# Reshaping a minibinder against AGAP012325-PA

The target is AGAP012325-PA, from mosquitoes (Culicidae).

Target sequence: MKLLFATVLLAVCAAAQPLTDDQMKKAEGFALGCLEQHKGLNKEHLVLLRDGDFSKVDADTKCFLRCFLQQANFMDAAGKLQNDYVIERLSLNREKSKVEALVKKCSAGVEVEDSCETAFRAVECYHREKASLL

Starting binder: SREELRELLREFIRRAYAEFAEEVRERRRRNGESPEEPSNEDVLEAAGFMFFDELLSVFVELLEEEE

Co-folded model of the target and the binder:
Amino acid sequence: MKLLFATVLLAVCAAAQPLTDDQMKKAEGFALGCLEQHKGLNKEHLVLLRDGDFSKVDADTKCFLRCFLQQANFMDAAGKLQNDYVIERLSLNREKSKVEALVKKCSAGVEVEDSCETAFRAVECYHREKASLL
Amino acid sequence: SREELRELLREFIRRAYAEFAEEVRERRRRNGESPEEPSNEDVLEAAGFMFFDELLSVFVELLEEEE
């Protein structure tokens, strides 16, 4: 689609702004980058996580979760949870006081030396508690 | 095929972005805040977290096609 026509069409369709090709490539990179770094990832453990079962995931899956949190800047390179940043981002579409309560609950006592384990514990808690943001 | 799965991922991204951006716009309207659109990066980072279960489903399908 030519840039001129895209500009005119976007003005006519003011109800929604489509993603640009560059923005789509960045979003694909966020989604796929950690899969490419973890090519031996156990599919059945991802199915368990999807279904809310955090009881039997292996270390590779926990490090995949760390990779995802680090890509989103929710965890820094040293393995520290970036709680203020998480609150800022999750409050975009949710009540800030509820997001603050969730982040405080889910960061309490989860940071350990193994940052893959830290990430796993944080994600498990967020998955368990995200309904409180409704 | 891999091209079909890549398109499945793109469709998930479009849907997650549209839903999250609309929720942010509505929240800003209700709160009397600036009508400025949220940045796409801010929306996509937060949407990945909020729709993680659906993203995991896409990942499972991608891994199945690698076999």

Every structure and change in binding described here is computed, not measured.

## Along the binder's two helices

Is a candidate changing binder Arg10 to Ser, Glu23 to Ser, Arg28 to Tyr and Phe52 to Gln worth synthesizing? Arg10 and Glu23 form salt bridges with target Glu28 and Arg94, Arg28 grazes target Leu92, and Phe52 rests against target Leu65 and Phe68.

No, it is predicted to bind far worse than the starting design. No reliable pose emerges, but giving up charge pairs while putting a polar amide into a greasy patch is a plausible cause.

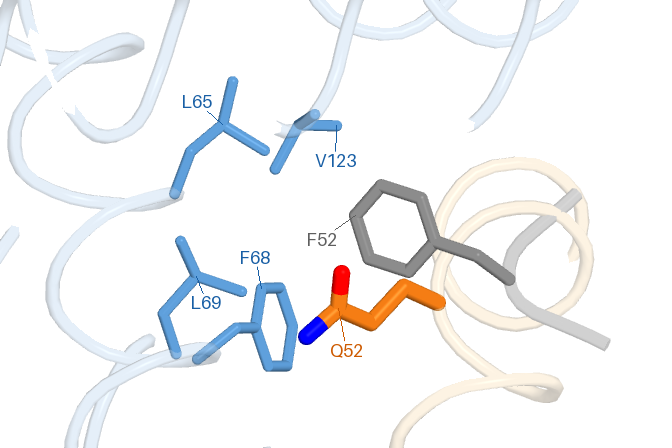
Phe52 to Gln near target Leu65 and Phe68, with the old side chain gray, the new one orange and target residues blue. Each close-up shows one of several predicted models, with close polar atoms joined by dashes; the discussion ignores those that don't recur across predictions.

Does changing Leu9 to Val, Arg27 to Asn and Gly48 to Phe enhance binding? Leu9 touches target Glu28, Ala31 and Leu32, Arg27 lies against target Asn93 and Arg94, and Gly48 hardly reaches target Phe68.

Yes, predicted binding improves, and this becomes the current lead. Val9 keeps only Leu32, but Asn27 hydrogen bonds to the target backbone at Ser91, Leu92 and Arg94, and Phe48 covers target Phe30 and Ala31. Filling the space beside a glycine and removing a positive charge near Arg94 could both help.

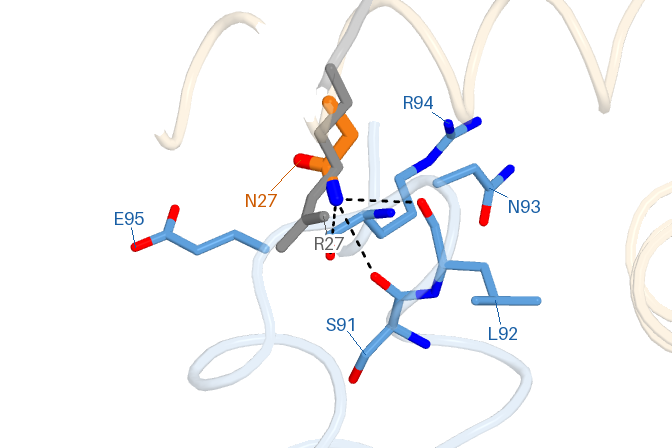
Arg27 to Asn beside target Ser91, Leu92, Asn93 and Arg94.

Do Met50 to Asp, Ser57 to Asp and Val60 to Ile make a stronger binder than the current lead? Met50 brushes target Asn93, Arg94 and Leu133, Ser57 skims target Arg50, and Val60 contacts target Leu46 and Val47.

Yes, stronger in the model, and all three carry forward. Asp50 hydrogen bonds to Asn93 and pairs with Arg94, Asp57 pairs with Arg50, and Ile60 also reaches target Lys43. Acids seem to suit these basic surroundings, although binder Glu23 and Asp53 lose their salt bridges.

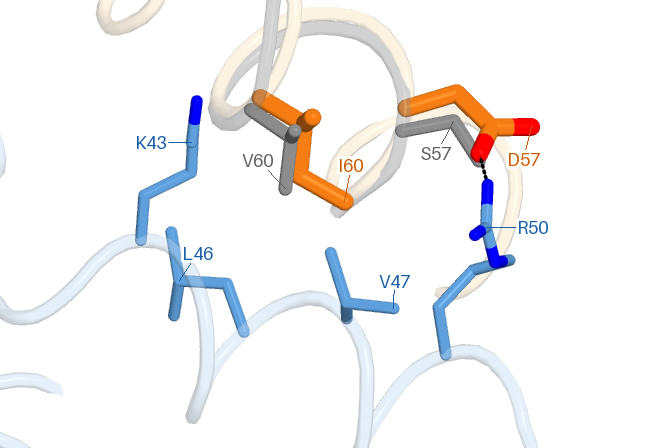
Val60 to Ile and Ser57 to Asp with target Lys43, Leu46, Val47 and Arg50.

Are Tyr17 to Phe and Phe59 to Tyr worth making together? Tyr17 leans on target Leu19, while Phe59 sits among target Ala31, Leu35, Phe64 and Phe68.

Yes, tighter binding is expected, so the pair joins the lead. Both rings keep their partners, and Tyr59 adds a hydrogen bond to the backbone of Ala31. A hydroxyl probably pays off here because it finds a partner without sacrificing packing.

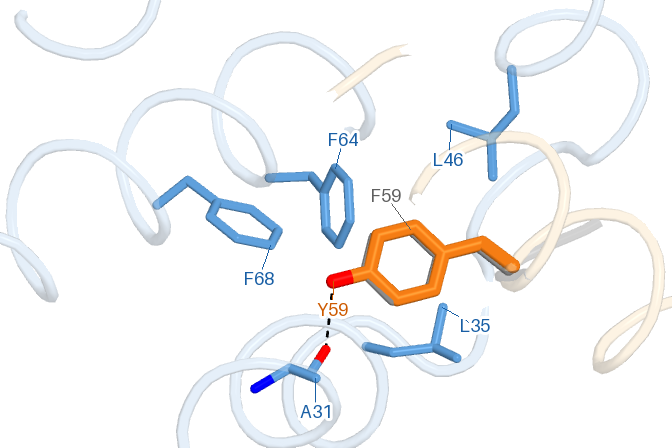
Phe59 to Tyr among target Ala31, Leu35, Phe64 and Phe68.

## The charged rim at target Glu28 and Arg89

Do Arg10 to Trp and Glu64 to Trp enhance binding? Arg10 lies across target Met24 and pairs with target Glu28, and Glu64 touches target Lys43.

No, they reduce predicted binding. Both tryptophans retain those neighbors, and Trp10 hydrogen bonds to Glu28. A neutral ring may be a poor substitute for the charge, even with binder Arg6 now pairing with Glu28.

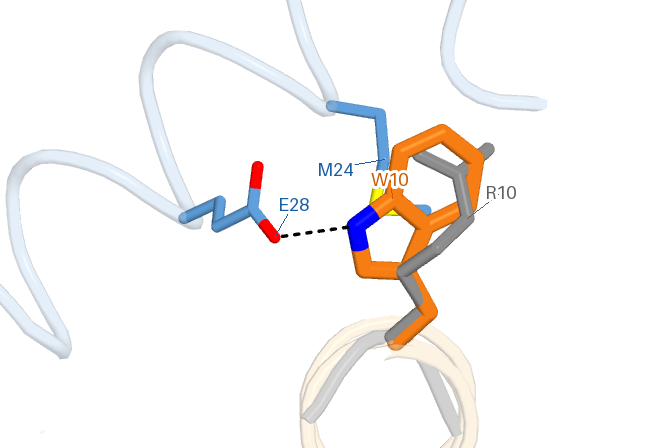
Arg10 to Trp beside target Met24 and Glu28.

Is the binder stronger with Glu36 to Asp, Asp42 to Ala and Ala46 to Val? Glu36, in the loop, has no lasting target contact. Asp42 forms a salt bridge with target Arg89, which Ala46 also touches.

No, it is modelled as weaker. Ala42 holds Arg89 through a backbone hydrogen bond, and Val46 extends to target Leu90. The lost bridge could matter, or the branched valine may sit awkwardly in this helix.

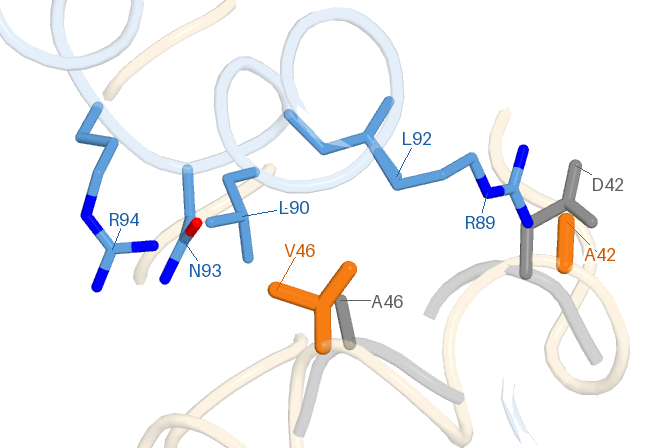
Ala46 to Val and Asp42 to Ala near target Arg89 and Leu90.

Would Asp42 to Ala and Ala46 to Val be worth synthesizing alongside Leu5 to Ala? The first two again alter the contacts with target Arg89, while Leu5 stays clear of the target.

No, this candidate is also predicted to bind worse than the current lead. Ala42 rests on Arg89, and Val46 again reaches Leu90. The repeat points toward the shared pair, without separating its members.

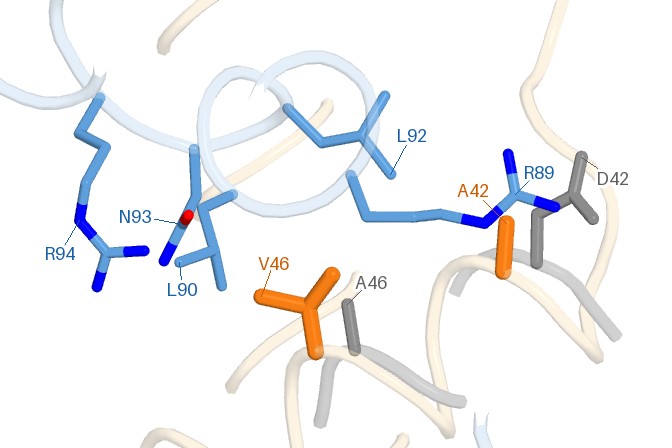
Ala46 to Val and Asp42 to Ala, with target Arg89, Leu90 and Leu92.

## The hydrophobic core and its neighbors

Do Asn27 to Leu, Phe49 to Trp and Leu63 to Pro enhance binding? Asn27 hydrogen bonds to the target backbone at Ser91 and Leu92, Phe49 contacts target Leu69, Ala72 and Phe74, and Leu63 meets target Lys43.

No, predicted binding falls sharply, and the pose shifts. Leu27 cannot make those hydrogen bonds, Trp49 settles against target Phe68, Leu69 and Phe74, and Pro63 loses touch. Proline may disrupt the helix end, since binder Glu64 and Glu67 also release Lys43.

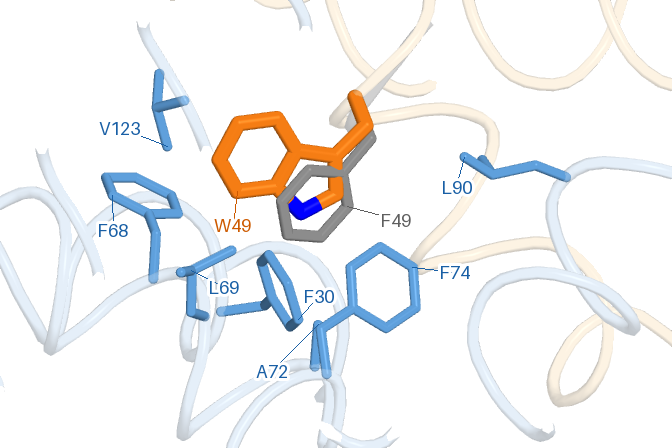
Phe49 to Trp among target Phe68, Leu69, Ala72 and Phe74.

Do Arg10 to Val, Leu55 to Phe and Glu64 to Gln give a stronger binder? The original residues contact target Met24 and Glu28, Phe68, and Lys43, respectively.

No, a much weaker one by prediction. Val10 keeps its neighbors but has no salt bridge, Phe55 leaves Phe68 and only grazes target Ala31, and Gln64 stays on Lys43. The missing charge and a poorly fitting ring are both suspects.

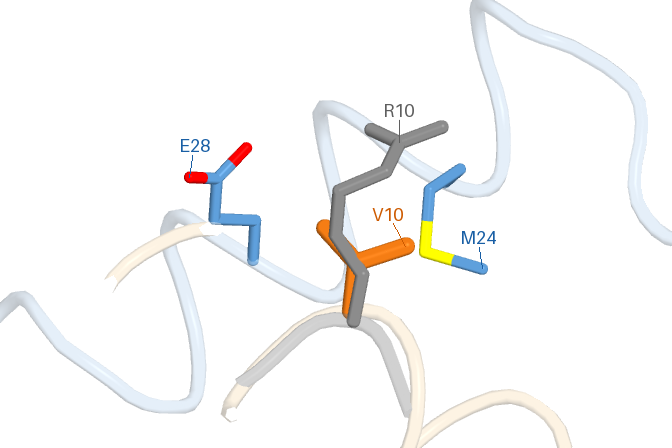
Arg10 to Val next to target Met24 and Glu28.

Should a candidate with Arg10 to Leu, Ala21 to Phe and Leu56 to Lys be synthesized? Arg10 pairs with target Glu28, Ala21 has no regular partner, and Leu56 nestles against target Leu49 and Arg50.

No, it is expected to bind far worse. With no trustworthy pose, chemistry is the only guide: Leu10 forfeits the salt bridge, and Lys56 would bring a positive charge up against a leucine and an arginine.

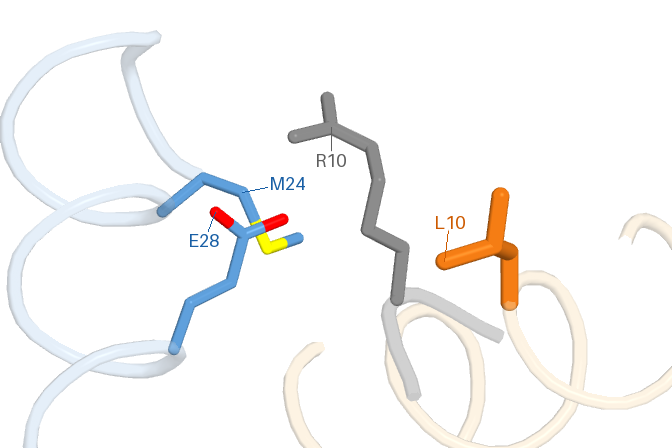
Arg10 to Leu by target Met24 and Glu28, with the variant laid onto the earlier design's pose.

## Around target Ala72, Tyr85 and Arg89

Is binding enhanced by Arg25 to Asn, Arg30 to Pro, Glu45 to Ala and Glu67 to Phe? The arginines just brush target Ala14 and Asn93. Glu45 hydrogen bonds to target Tyr85 and pairs with Arg89, while Glu67 pairs with target Lys43.

No, computed binding drops. Asn25 and Pro30 make no stable contact, Ala45 touches target Ala72, and Phe67 moves to target Leu32, Leu35 and Glu36. Proline in the first helix or the lost polar contacts could be responsible.

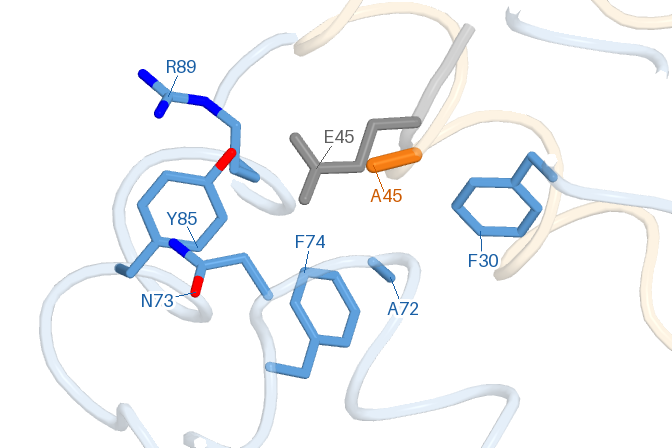
Glu45 to Ala near target Ala72, Tyr85 and Arg89.

Is a candidate with Phe20 to Leu, Glu22 to Thr and Glu45 to Arg stronger than the current lead? Phe20 covers target Leu92 and Asn93, Glu22 has no fixed partner, and Glu45 holds target Tyr85 and Arg89.

No, the two are predicted to be about equivalent, so the lead stays. Leu20 keeps only Asn93, Thr22 remains free, and Arg45 lies on target Ala72. Tolerating a charge reversal suggests that Glu45's polar contacts are dispensable.

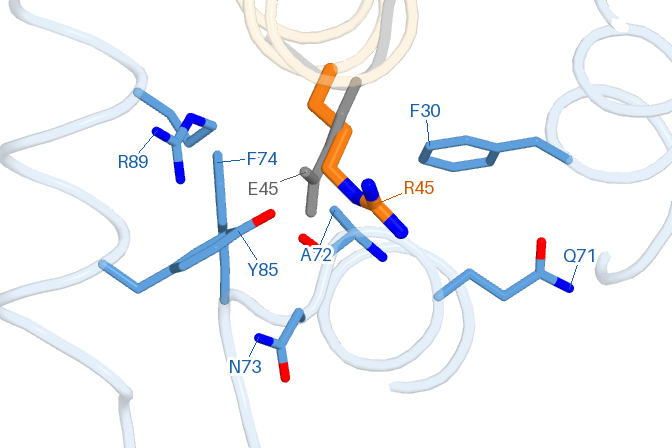
Glu45 to Arg near target Ala72, Tyr85 and Arg89.

Are Ile13 to Lys, Asp42 to Tyr and Phe48 to Leu worth making? Ile13 fits against target Met24, Ala27 and Glu28, Asp42 pairs with target Arg89, and Phe48 spans target Ala27, Phe30 and Ala31.

No, binding is predicted to be much worse. Lys13 keeps only Ala27, Leu48 only Phe30, and Tyr42 rests on Arg89 without a salt bridge. Thinner hydrophobic coverage of the target helix around Ala27 is a likely cause.

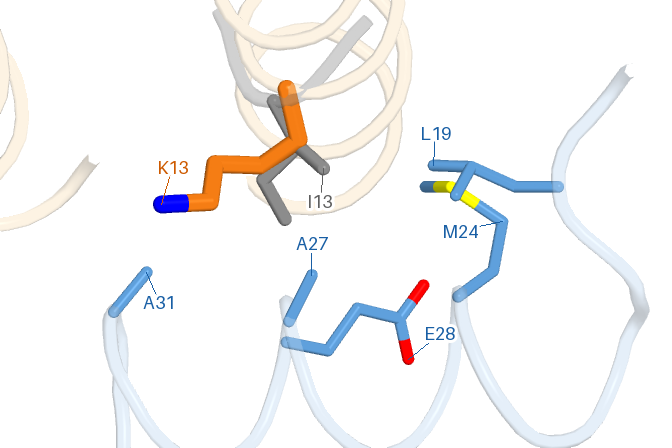
Ile13 to Lys facing target Met24, Ala27 and Glu28.

Do Asp42 to Ala, Glu45 to Thr, Phe49 to Val and Leu62 to Ile enhance binding? Both acids pair with target Arg89, and Glu45 also bonds to target Tyr85. Phe49 contacts target Leu69, Ala72 and Phe74, and Leu62 touches target Leu35.

Yes, modelled binding improves, making this the current lead. Ala42 stays on Arg89, Thr45 meets Ala72, Ile62 keeps Leu35, and Val49 contacts target Phe68, Phe74 and Leu90. Smaller side chains may let the helix seat better: binder Phe48 now reaches Phe68, and Asp53 regains target Lys130. The Arg89 bridges appear optional, which casts more suspicion on Val46 in the earlier candidates.

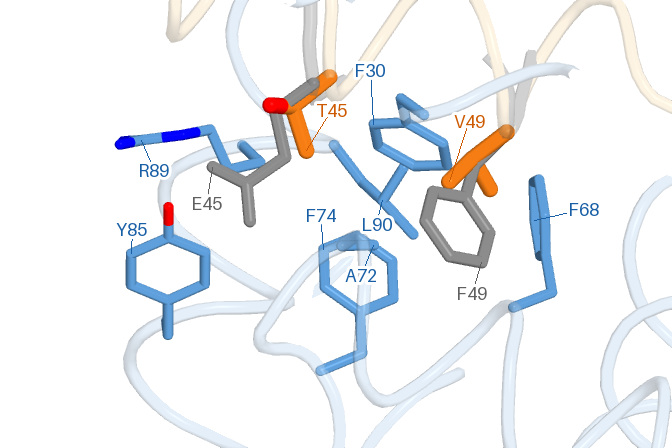
Phe49 to Val and Glu45 to Thr with target Phe68, Ala72, Phe74 and Leu90.

## The binder's outer face and interface edges

Do Leu5 to Ala and Glu61 to Arg make the binder stronger? Neither original residue holds a contact with the target.

No, predicted binding is equivalent, and neither is kept. The new side chains also stay out of the interface, which probably explains the indifference.

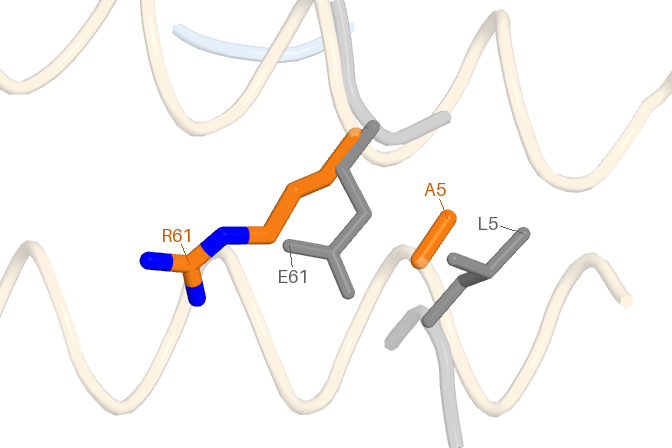
Leu5 to Ala and Glu61 to Arg, with no target residue close enough to draw.

Is it worth synthesizing Phe20 to Thr, Pro38 to Val and Asp53 to Pro? Phe20 touches target Leu92 and Asn93, Pro38 also meets Leu92, and Asp53 pairs with target Lys130.

Probably not, as computed binding looks unchanged and the lead stands. Val38 keeps Leu92, while Thr20 and Pro53 only skim target Asn93 and Arg50. The ring and salt bridge seem expendable, though the contacts do not explain why a proline within the helix is tolerated.

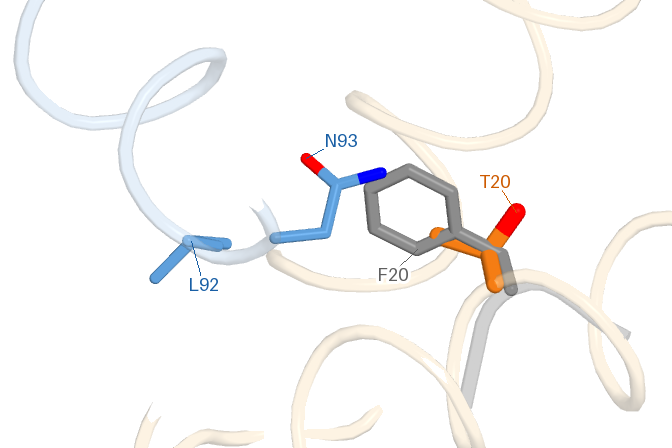
Phe20 to Thr beside target Leu92 and Asn93.

## Facing target Gln23, Phe30 and Ala31

Do Glu23 to Leu, Glu37 to Lys, Asn40 to Phe and Tyr59 to Met enhance binding? Glu23 hydrogen bonds to target Asn93, and Glu37 has no steady partner. Asn40 touches target Leu19 and bonds to Gln23, while Tyr59 bonds to target Ala31's backbone and contacts Phe64.

No, they greatly reduce predicted binding. Leu23 hardly reaches Asn93, Lys37 stays free, Phe40 rests on Gln23, and Met59 touches target Leu35 and Phe64. The new packing apparently cannot repay the lost hydrogen bonds.

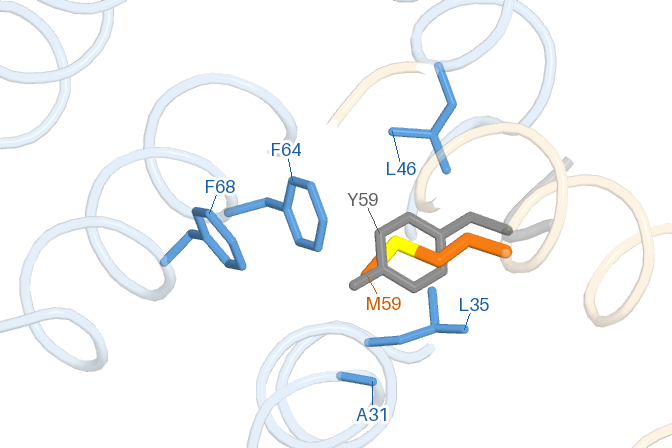
Tyr59 to Met among target Ala31, Leu35 and Phe64.

Is the binder stronger with Asn40 to Met and Phe48 to Tyr? Asn40 hydrogen bonds to target Gln23, and Phe48 spreads over target Ala27, Phe30, Ala31 and Phe68.

No, the model makes it weaker. Met40 touches target Leu19 and Gln23 without the hydrogen bond. Tyr48 gains one to target Gln71 and meets Ala72, but leaves Ala27 and Ala31. Unlike at position 59, the hydroxyl may pull the ring out of a good seat.

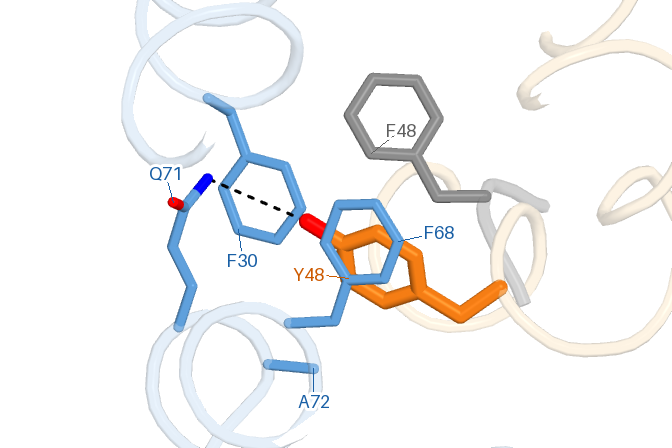
Phe48 to Tyr near target Phe30, Phe68, Gln71 and Ala72, with the old binder laid onto the new pose.

## What the target wants

The best design is the lead that gained Ala42, Thr45, Val49 and Ile62. It also carries Val9, Phe17, Asn27, Phe48, Asp50, Asp57, Tyr59 and Ile60, and is predicted to bind far better than the start, with a confidently modelled interface.

Final binder: SREELRELVREFIRRAFAEFAEEVRENRRRNGESPEEPSNEAVLTAAFVDFFDELLDVYIEILEEEE

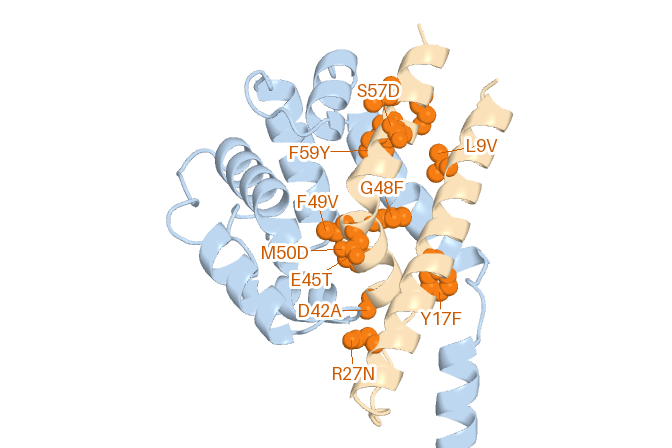
The final complex, with the target pale blue, the binder pale orange and side chains that differ from the start as orange spheres.

Replacements came in groups, so individual credit is inferred. The predictions favor a hydrophobic core: binder Ile13 and Phe48 over target Ala27, binder Phe52 and Leu55 against target Phe68, and binder Leu56 and Ile60 by target Leu46. Modest side chains seem to suit binder positions 45, 46 and 49.

Around that core, they favor matched polar partners. Binder Arg10 pairs with target Glu28, and binder Asp50 and Asp57 with target Arg94 and Arg50. Binder Asn27 and Tyr59 hydrogen bond to the target backbone, and binder Asn40 to target Gln23. Binder positions 5, 20, 53 and 61 look forgiving, and acids facing target Arg89 appear unnecessary.

The predictions argue against replacing the binder's Arg10 or Asn40, putting polar or charged side chains at 13, 52 or 56, swapping Phe48 for Leu or Tyr, adding bulk at 46 or 49, and placing proline at 30 or 63.